# Nanobody side chains at a helix and strand surface of a tail attachment protein

This site on the tail attachment protein posed a problem of mixed chemistry. A helix presented leucine, isoleucine and valine among acidic residues, and the neighboring strands also set hydrocarbon beside carboxylates. A binder had to cover the nonpolar surface without burying charges unpaired. All structures and outcomes described here were computed, so they are plausible estimates rather than measurements.

Target sequence: MVDFAEIADLIADTVADEGLGETVVLTTVTAGTYDPATGLTTPSTTTASVQATIEEYEGAELIAGLGAAGDKKVSIPAAQLSAAPKPTDKVTVATIVYAVVSVRTERAGGVDLLYVLQCRKA

Starting nanobody: EVQLQESGGGLVQAGGSLRLSCAASGSTSSILLMGWYRQAPGKQREVVAVINISGKPIYVDSVKGRFTISRDNAKNTVYLQMNSLKPEDTAVYYCNVIYLGGGFSFEWGKGTLVTVSS

Co-folded model of the target and the binder:
Amino acid sequence: MVDFAEIADLIADTVADEGLGETVVLTTVTAGTYDPATGLTTPSTTTASVQATIEEYEGAELIAGLGAAGDKKVSIPAAQLSAAPKPTDKVTVATIVYAVVSVRTERAGGVDLLYVLQCRKA
Amino acid sequence: EVQLQESGGGLVQAGGSLRLSCAASGSTSSILLMGWYRQAPGKQREVVAVINISGKPIYVDSVKGRFTISRDNAKNTVYLQMNSLKPEDTAVYYCNVIYLGGGFSFEWGKGTLVTVSS
Repeated sequence: MVDFAEIADLIADTVADEGLGETVVLTTVTAGTYDPATGLTTPSTTTASVQATIEEYEGAELIAGLGAAGDKKVSIPAAQLSAAPKPTDKVTVATIVYAVVSVRTERAGGVDLLYVLQCRKA
Repeated sequence: EVQLQESGGGLVQAGGSLRLSCAASGSTSSILLMGWYRQAPGKQREVVAVINISGKPIYVDSVKGRFTISRDNAKNTVYLQMNSLKPEDTAVYYCNVIYLGGGFSFEWGKGTLVTVSS
């Protein structure tokens, strides 16, 4: 039986193997815990390097309000991540850091296949 | 939006062959994956075969060695050659595409009915 996890893997492999993507860094910020020794709460970050495709929003998408001029559409094959990205995350493309405005998840058969992130320069 | 048109179904005796076609049209960039799904009466829709842009296929075990998926990237068309057909292959067959830009289409057109008689 083919399961959708195998299809998710094929999506990730295709983007990487066919040279369709580039490396981006997803940064997740987690709220810290209070440290009574210092009196401070320090947030923590984690990063993941993934292959993703990068596109601009096109005229029809801009007219429909799906993105704004200058936004990037960052498509991440889901098999590379253990959890969906969130609007509190950051995406770094080369040296430029973007805020995640929205995340759309493409799912089938209970499996995440692709995350499509609307990214805006911070 | 991508539009999908399936064709090639019909009635065939067990042991026979059919070839399904699905053409994708509309405003798309490169189509990453193309696939065939099927749904028999009273059952959930299942994956039959999927093929990526370079021609790497995945098949459900029950069709391996009997079905061959192929694609023509110039025509954005996927084919399913179905040989040695069995009554359990009877179903409505649907195609699907995934393309760059984050579109994942499970737009189920009418599908194409394949009936395999014993």

Residues were numbered sequentially along each chain, without an antibody scheme. Initially, the nanobody's CDR1 and CDR2 lay along the target helix, around Leu10, Ile11 and Thr14, while CDR3 reached the strands. Every substitution was in the nanobody, and each mutant was compared with the parent sequence, the best design up to that point.

## The helix face and its margins

The first mutant changed tyrosine 59 to arginine and glycine 102 to alanine. Tyr59 (CDR2) had grazed target Val2, and Gly102 (CDR3) had grazed target Arg104 and Glu106. The calculation strongly disfavored the pair and gave no reliable complex. Such faint contacts did not explain the result.

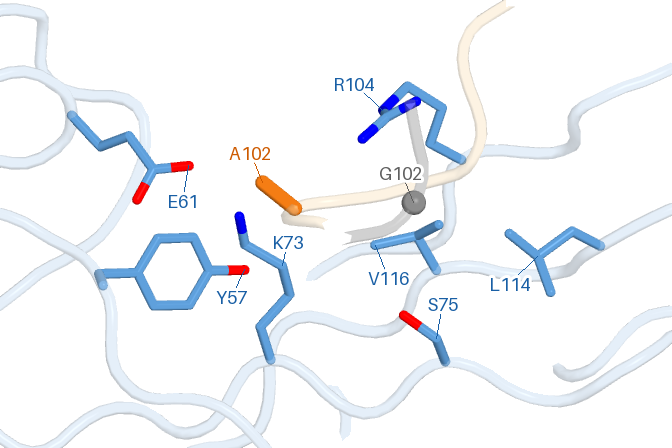
Glycine 102 to alanine, overlaid on the earlier pose near target Lys73, Arg104 and Leu114, with the old side chain gray, the new one orange and target residues blue. Throughout, dashed lines are the polar contacts of just the one model drawn; the text counts only contacts that most of the models share.

Leucine 32 to phenylalanine was combined with isoleucine 53 to threonine. Leu32 (CDR1) had rested on target Ile11, Thr14 and Val15, and Ile53 (CDR2) on target Glu18. This mutant was strongly disfavored, and its placement was uncertain. The ring may have crowded the helix, or threonine may have offered too little nonpolar surface.

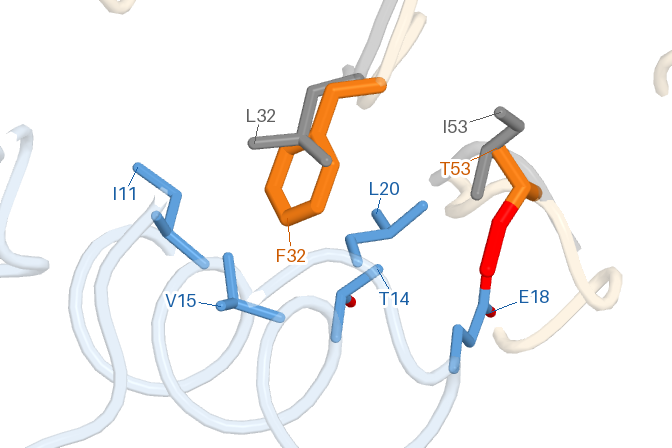
Leucine 32 to phenylalanine and isoleucine 53 to threonine, with target Ile11, Thr14, Val15 and Glu18.

Next came serine 54 to threonine and leucine 100 to tyrosine. Ser54 (CDR2) had hydrogen-bonded to target Glu18, while Leu100 (CDR3) had skimmed target Thr53 and Glu55. The calculation weighed heavily against them, leaving no dependable pose. Both added bulk, but neither could be singled out.

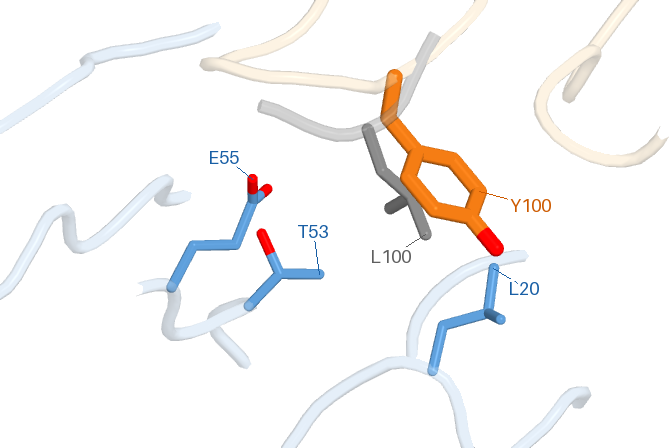
Leucine 100 to tyrosine, with target Leu20, Thr53 and Glu55.

Asparagine 52 to histidine was paired with tyrosine 59 to arginine. Asn52 (CDR2) had lain against target Leu10 and Thr14, hydrogen-bonding to the latter, and Tyr59 had brushed target Val2. The mutant was strongly disfavored and could not be placed reliably. Histidine may have fitted the threonine poorly, although Arg59 had already appeared in another unplaced mutant.

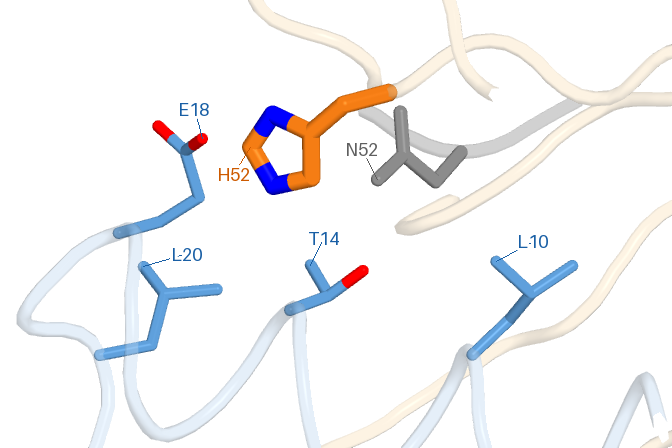
Asparagine 52 to histidine, with target Leu10, Thr14 and Glu18.

Tyrosine 59 to leucine and leucine 100 to asparagine altered the light contacts with target Val2 and with target Thr53 and Glu55, respectively. The calculation disfavored this combination. Leu59 still grazed Val2, and Asn100 hydrogen-bonded to Thr53. The nanobody gained packing on target Leu20 and Leu113, but its Leu32 left target Thr14. The new bond perhaps failed to repay the cost of stripping water from an amide.

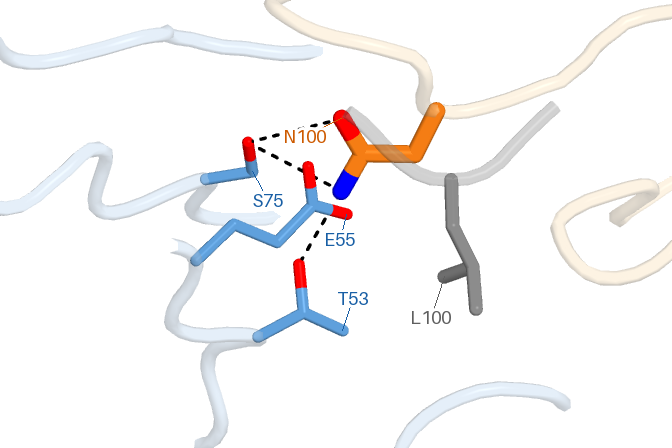
Leucine 100 to asparagine, with target Thr53, Glu55 and Ser75.

Another mutant carried leucine 32 to isoleucine and tyrosine 99 to serine. Leu32 had covered target Ile11, Thr14 and Val15, whereas Tyr99 (CDR3) had no persistent partner. It was favored by the calculation and became the parent sequence. Ile32 packed only on Ile11, and Ser99 made no steady contact. The contacts did not explain the gain, which may have reflected loop shape.

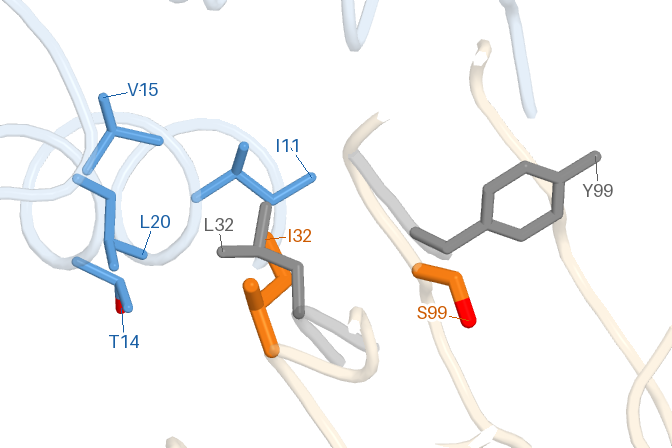
Leucine 32 to isoleucine and tyrosine 99 to serine, with target Ile11, Thr14 and Val15.

Leucine 33 to tryptophan accompanied asparagine 52 to valine. In the starting complex, Leu33 (CDR1) had met target Leu10 and Ile11, and Asn52 had bonded to target Thr14. The pair was heavily disfavored, with no trustworthy pose. The indole may have been too large, and valine could not supply the side-chain hydrogen bond.

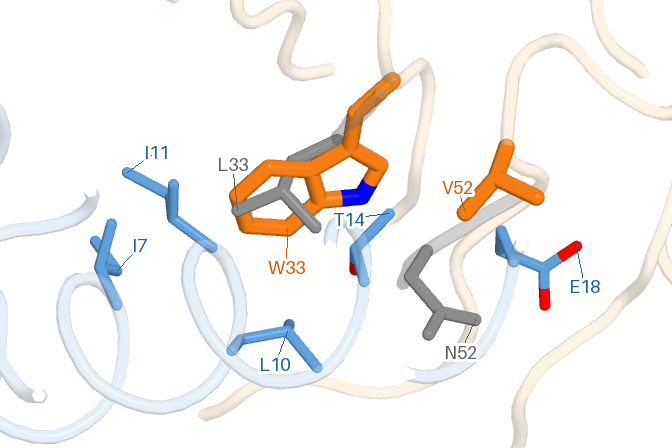
Leucine 33 to tryptophan and asparagine 52 to valine, with target Leu10, Ile11 and Thr14.

## The helix start and the adjoining strands

Isoleucine 58 to proline was tested with glycine 102 to valine. Ile58 (CDR2) had contacted target Glu6 and Leu10, and the Gly102 backbone by then hydrogen-bonded to target Glu55. The mutant was disfavored. Pro58 retained only Leu10, Val102 merely grazed Glu55, and the nanobody's Asn52 lost its hold on the helix. Both substitutions restricted the backbone and may have displaced their loops.

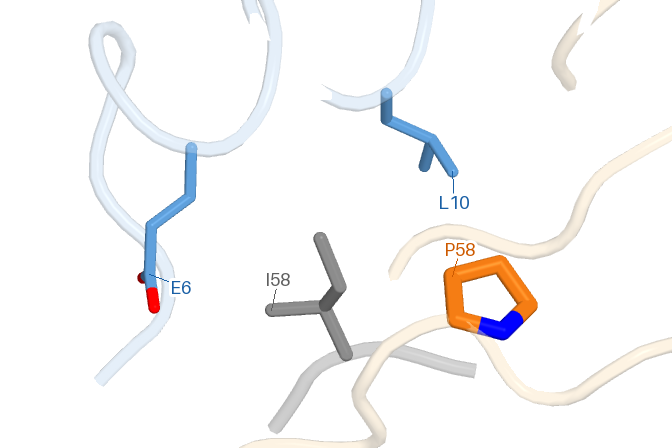
Isoleucine 58 to proline, with target Glu6 and Leu10.

Proline 57 to threonine was joined by phenylalanine 106 to asparagine. Pro57 (CDR2) had no stable target contact, and Phe106 (CDR3) leaned on target Phe4. The calculation favored this mutant, and both substitutions were carried forward. Thr57 remained without a partner, while Asn106 only brushed target Ala108. The aromatic contact thus appeared dispensable, although the source of the gain was unclear.

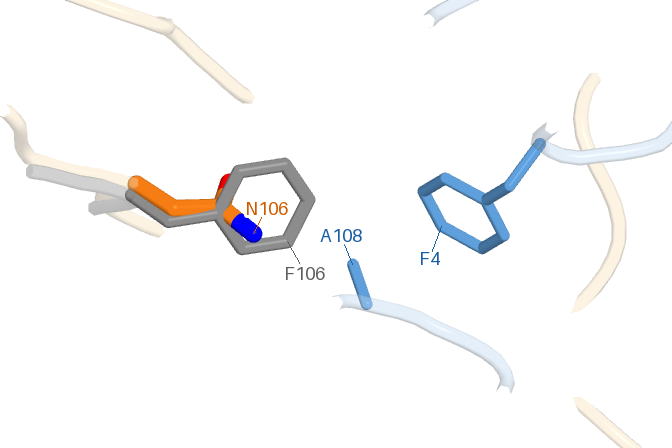
Phenylalanine 106 to asparagine, with target Phe4 and Ala108.

## The Glu18 loop and the strand surface

Serine 54 to glycine and glycine 101 to alanine removed a hydroxyl bonded to target Glu18 and enlarged a CDR3 residue that skimmed target Glu55. The calculation was essentially indifferent, and the parent sequence was retained. Both new residues lightly touched the same partners, while the nanobody's Leu100 lost its packing on target Thr53. The bond to Glu18 was probably worth little, perhaps because water could replace it.

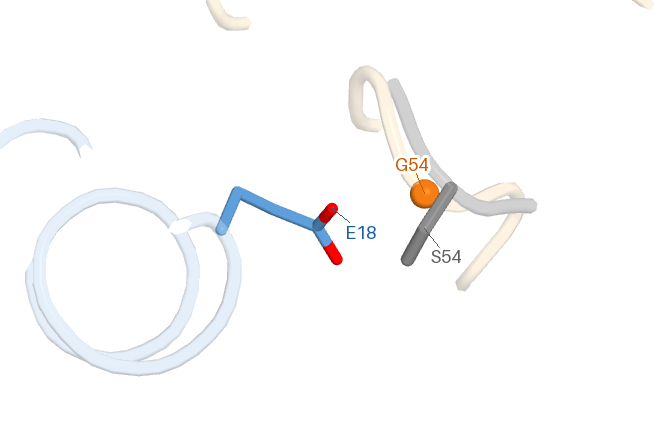
Serine 54 to glycine, with target Glu18.

The next mutant changed tyrosine 59 to phenylalanine and leucine 100 to phenylalanine. Tyr59 had grazed target Val2, and Leu100 had settled on target Thr53 and Leu114. These substitutions were disfavored. Phe59 still grazed Val2, whereas Phe100 kept leucine's partners and also reached target Val15, Ser75 and Pro77. The broader contact may have come with strain, or Tyr59's hydroxyl may have mattered.

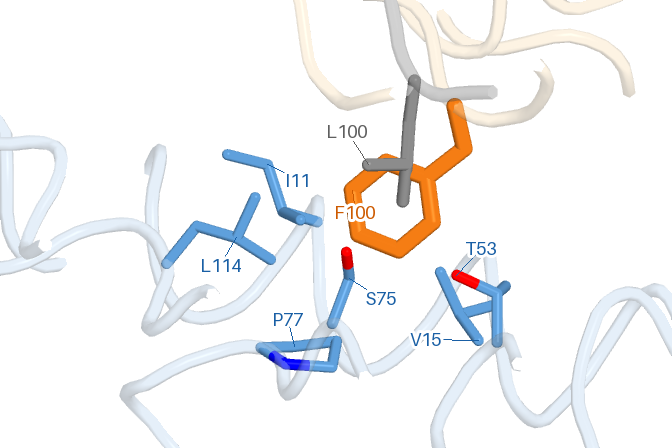
Leucine 100 to phenylalanine, with target Val15, Thr53, Ser75, Pro77 and Leu114.

Serine 30 to glycine was combined with serine 54 to glycine. Ser30 (CDR1) had no lasting contact, and Ser54 bonded to target Glu18. Favored by the calculation, this mutant became the parent sequence. Gly30 found no steady partner, Gly54 skimmed Glu18, and the nanobody's Val50 gained packing on target Leu10. Added flexibility may have let the loops settle against the helix, though neither glycine was tested alone.

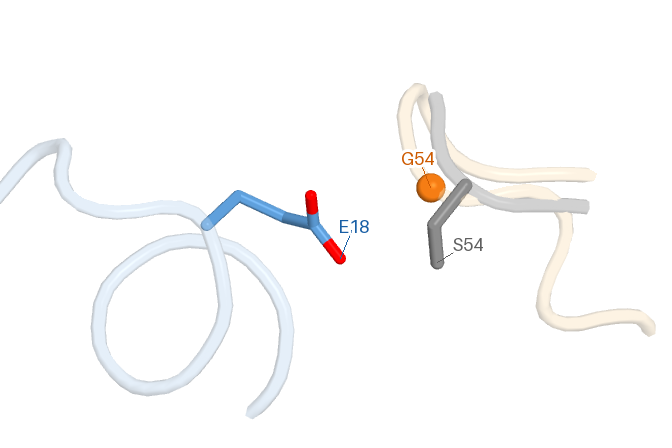
Serine 54 to glycine, shown beside target Glu18.

## Contacts spanning helix and strands

Lysine 56 to serine and phenylalanine 104 to serine involved separate patches. Lys56 (CDR2) had lain across target Leu10 and formed a salt bridge with target Asp13, while Phe104 (CDR3) had covered target Glu106, Leu113 and Leu114. The calculation strongly disfavored the mutant. Neither serine held a contact, and packing on target Leu10 and Ile11 was lost elsewhere, despite a new backbone bond to target Lys73. Serine was presumably too short for either role.

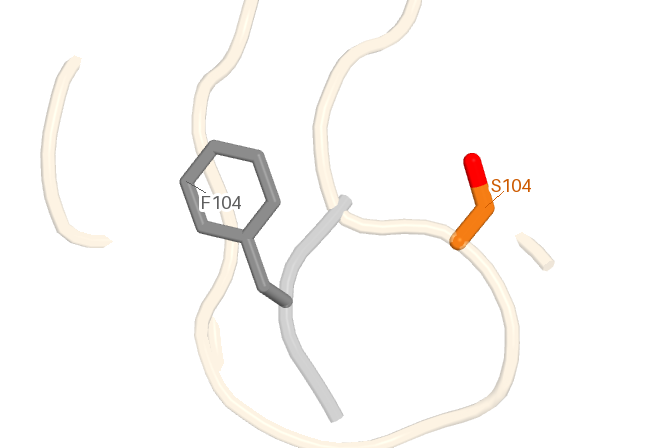
Phenylalanine 104 to serine, with the old binder overlaid on the new pose and no target residue near enough to draw.

Valine 50 to tryptophan was paired with lysine 56 to isoleucine. Val50 (CDR2) had sat against target Ile7 and Leu10, and Lys56 had engaged target Leu10 and Asp13. This pair was strongly disfavored. Trp50 kept only Ile7, Ile56 had no steady partner, and the nanobody's Ile32 left target Thr14. The indole may have wedged the helix away, while isoleucine lacked lysine's reach and charge.

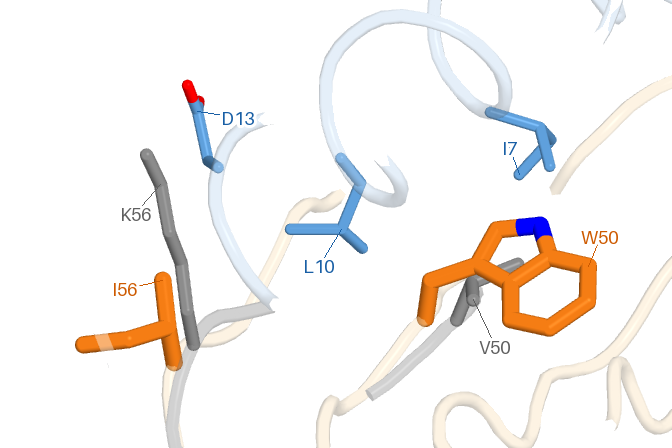
Valine 50 to tryptophan and lysine 56 to isoleucine, with target Ile7, Leu10 and Asp13.

Within CDR3, glycine 102 to isoleucine and phenylalanine 104 to isoleucine altered the backbone link to target Glu55 and the ring over target Glu106, Leu113 and Leu114. The calculation disfavored them. Ile102 packed on target Lys73 but lost the hydrogen bond, Ile104 kept just the leucines, and the nanobody's Ile98 left target Ile11. Branched side chains may have preserved nonpolar character while distorting the loop.

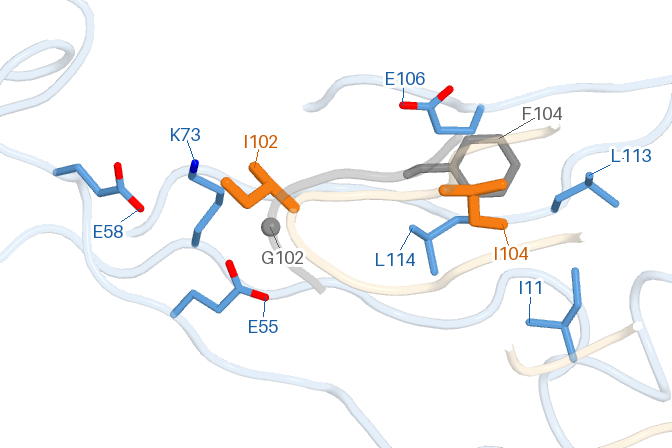
Glycine 102 and phenylalanine 104 to isoleucine, with target Glu55, Lys73, Glu106, Leu113 and Leu114.

Isoleucine 32 to glutamine and phenylalanine 104 to arginine placed polar groups where nonpolar ones had met target Ile11 and Thr14 and the Glu106, Leu113 and Leu114 patch. The mutant was heavily disfavored. Gln32 moved to target Leu20, and Arg104 of the nanobody found no stable partner, not even target Glu106. New contacts from neighboring residues apparently could not replace the lost hydrophobic cover.

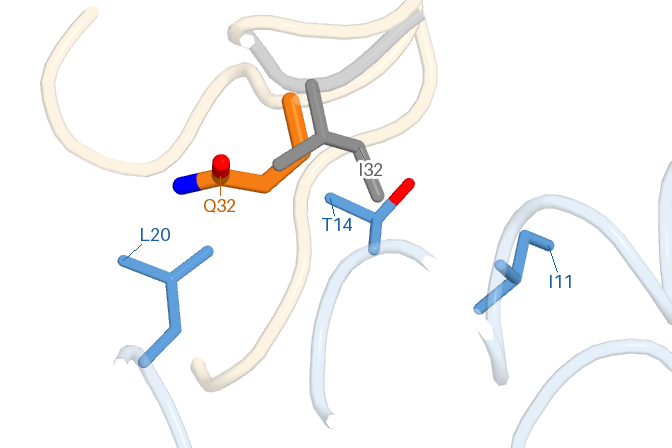
Isoleucine 32 to glutamine, with target Ile11, Thr14 and Leu20.

## CDR1 and CDR2 along the helix

Leucine 33 to tyrosine and isoleucine 58 to tyrosine replaced side chains resting on target Leu10 and Glu6, respectively. The calculation strongly disfavored the pair. Tyr33 shifted to target Ile7 and Ile11, Tyr58 packed against and hydrogen-bonded to Glu6, and the nanobody's Ile32 traded target Thr14 for Leu20. The rings may have pushed the helix out of register, outweighing the added bond.

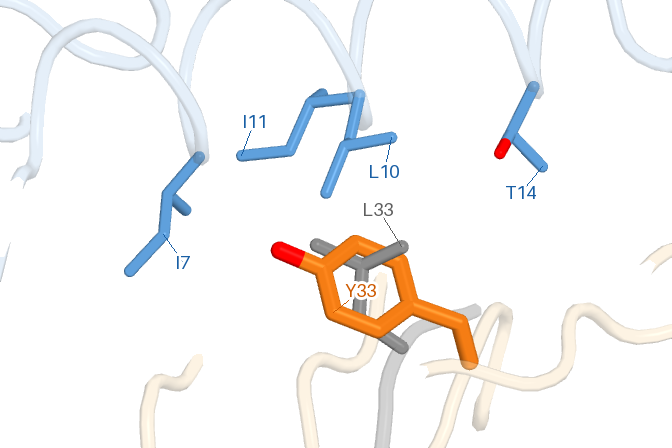
Leucine 33 to tyrosine, with target Ile7, Leu10, Ile11 and Thr14.

Asparagine 52 to methionine was made with isoleucine 53 to tyrosine. Asn52 had touched target Leu10 and bonded to target Thr14, while Ile53 spanned target Thr14, Glu18 and Leu20. The mutant was strongly disfavored, and no credible pose emerged. Like histidine and valine, methionine may have been unable to reproduce the amide's fit, although position 52 was never changed alone.

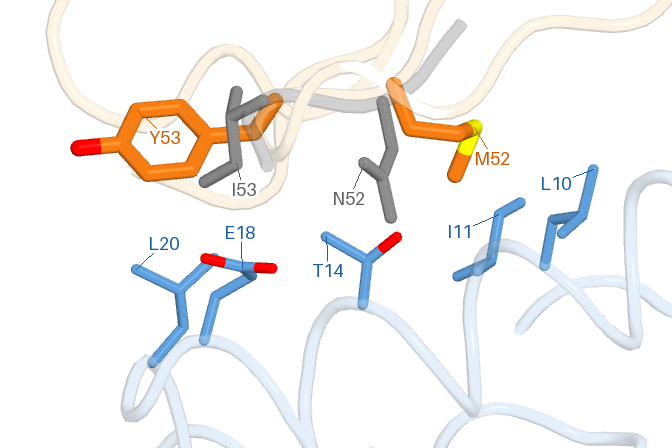
Asparagine 52 to methionine and isoleucine 53 to tyrosine, with target Leu10, Thr14, Glu18 and Leu20.

## The assembled interface

The best design was the mutant that introduced Gly30 and Gly54, and it also inherited Ile32, Thr57, Ser99 and Asn106. The calculation strongly favored it over the starting nanobody and placed it with confidence.

Final nanobody: EVQLQESGGGLVQAGGSLRLSCAASGSTSGIILMGWYRQAPGKQREVVAVINIGGKTIYVDSVKGRFTISRDNAKNTVYLQMNSLKPEDTAVYYCNVISLGGGFSNEWGKGTLVTVSS

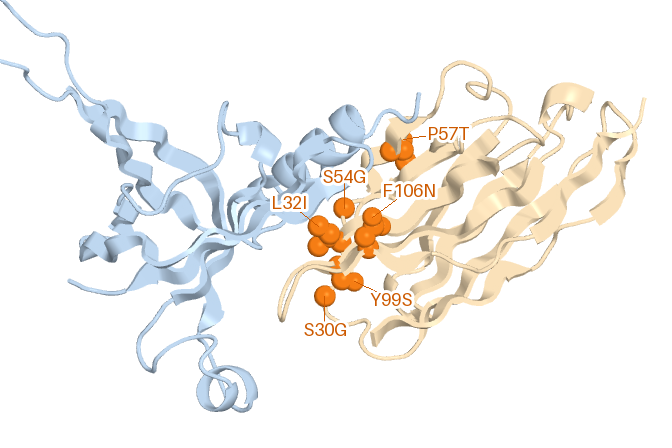
The whole final complex, with the target pale blue, the nanobody pale orange and side chains that differ from the start as orange spheres.

The predictions favored modest aliphatic side chains at nanobody positions 32, 33, 50, 53 and 58, covering the target from Glu6 to Leu20, with Tyr37 on target Phe4 and Ile98 on target Ile11. The preferred polar links ran from Asn52 to target Thr14, from Lys56 to target Asp13, and from the Gly102 backbone to target Glu55. On the strands, the calculation preferred Leu100 against target Thr53 and Leu114, and Phe104 over target Glu106, Leu113 and Leu114. Positions 30, 54, 57, 99 and 106 accepted small or polar residues.

Because substitutions came in pairs, each preference remained an inference. Taken together, the predictions argued against new aromatic bulk along the helix, polar residues at 32 or 104, a side chain at 102, and replacement of Asn52, Lys56 or Tyr59, even when a mutant offered an extra hydrogen bond or broader contact.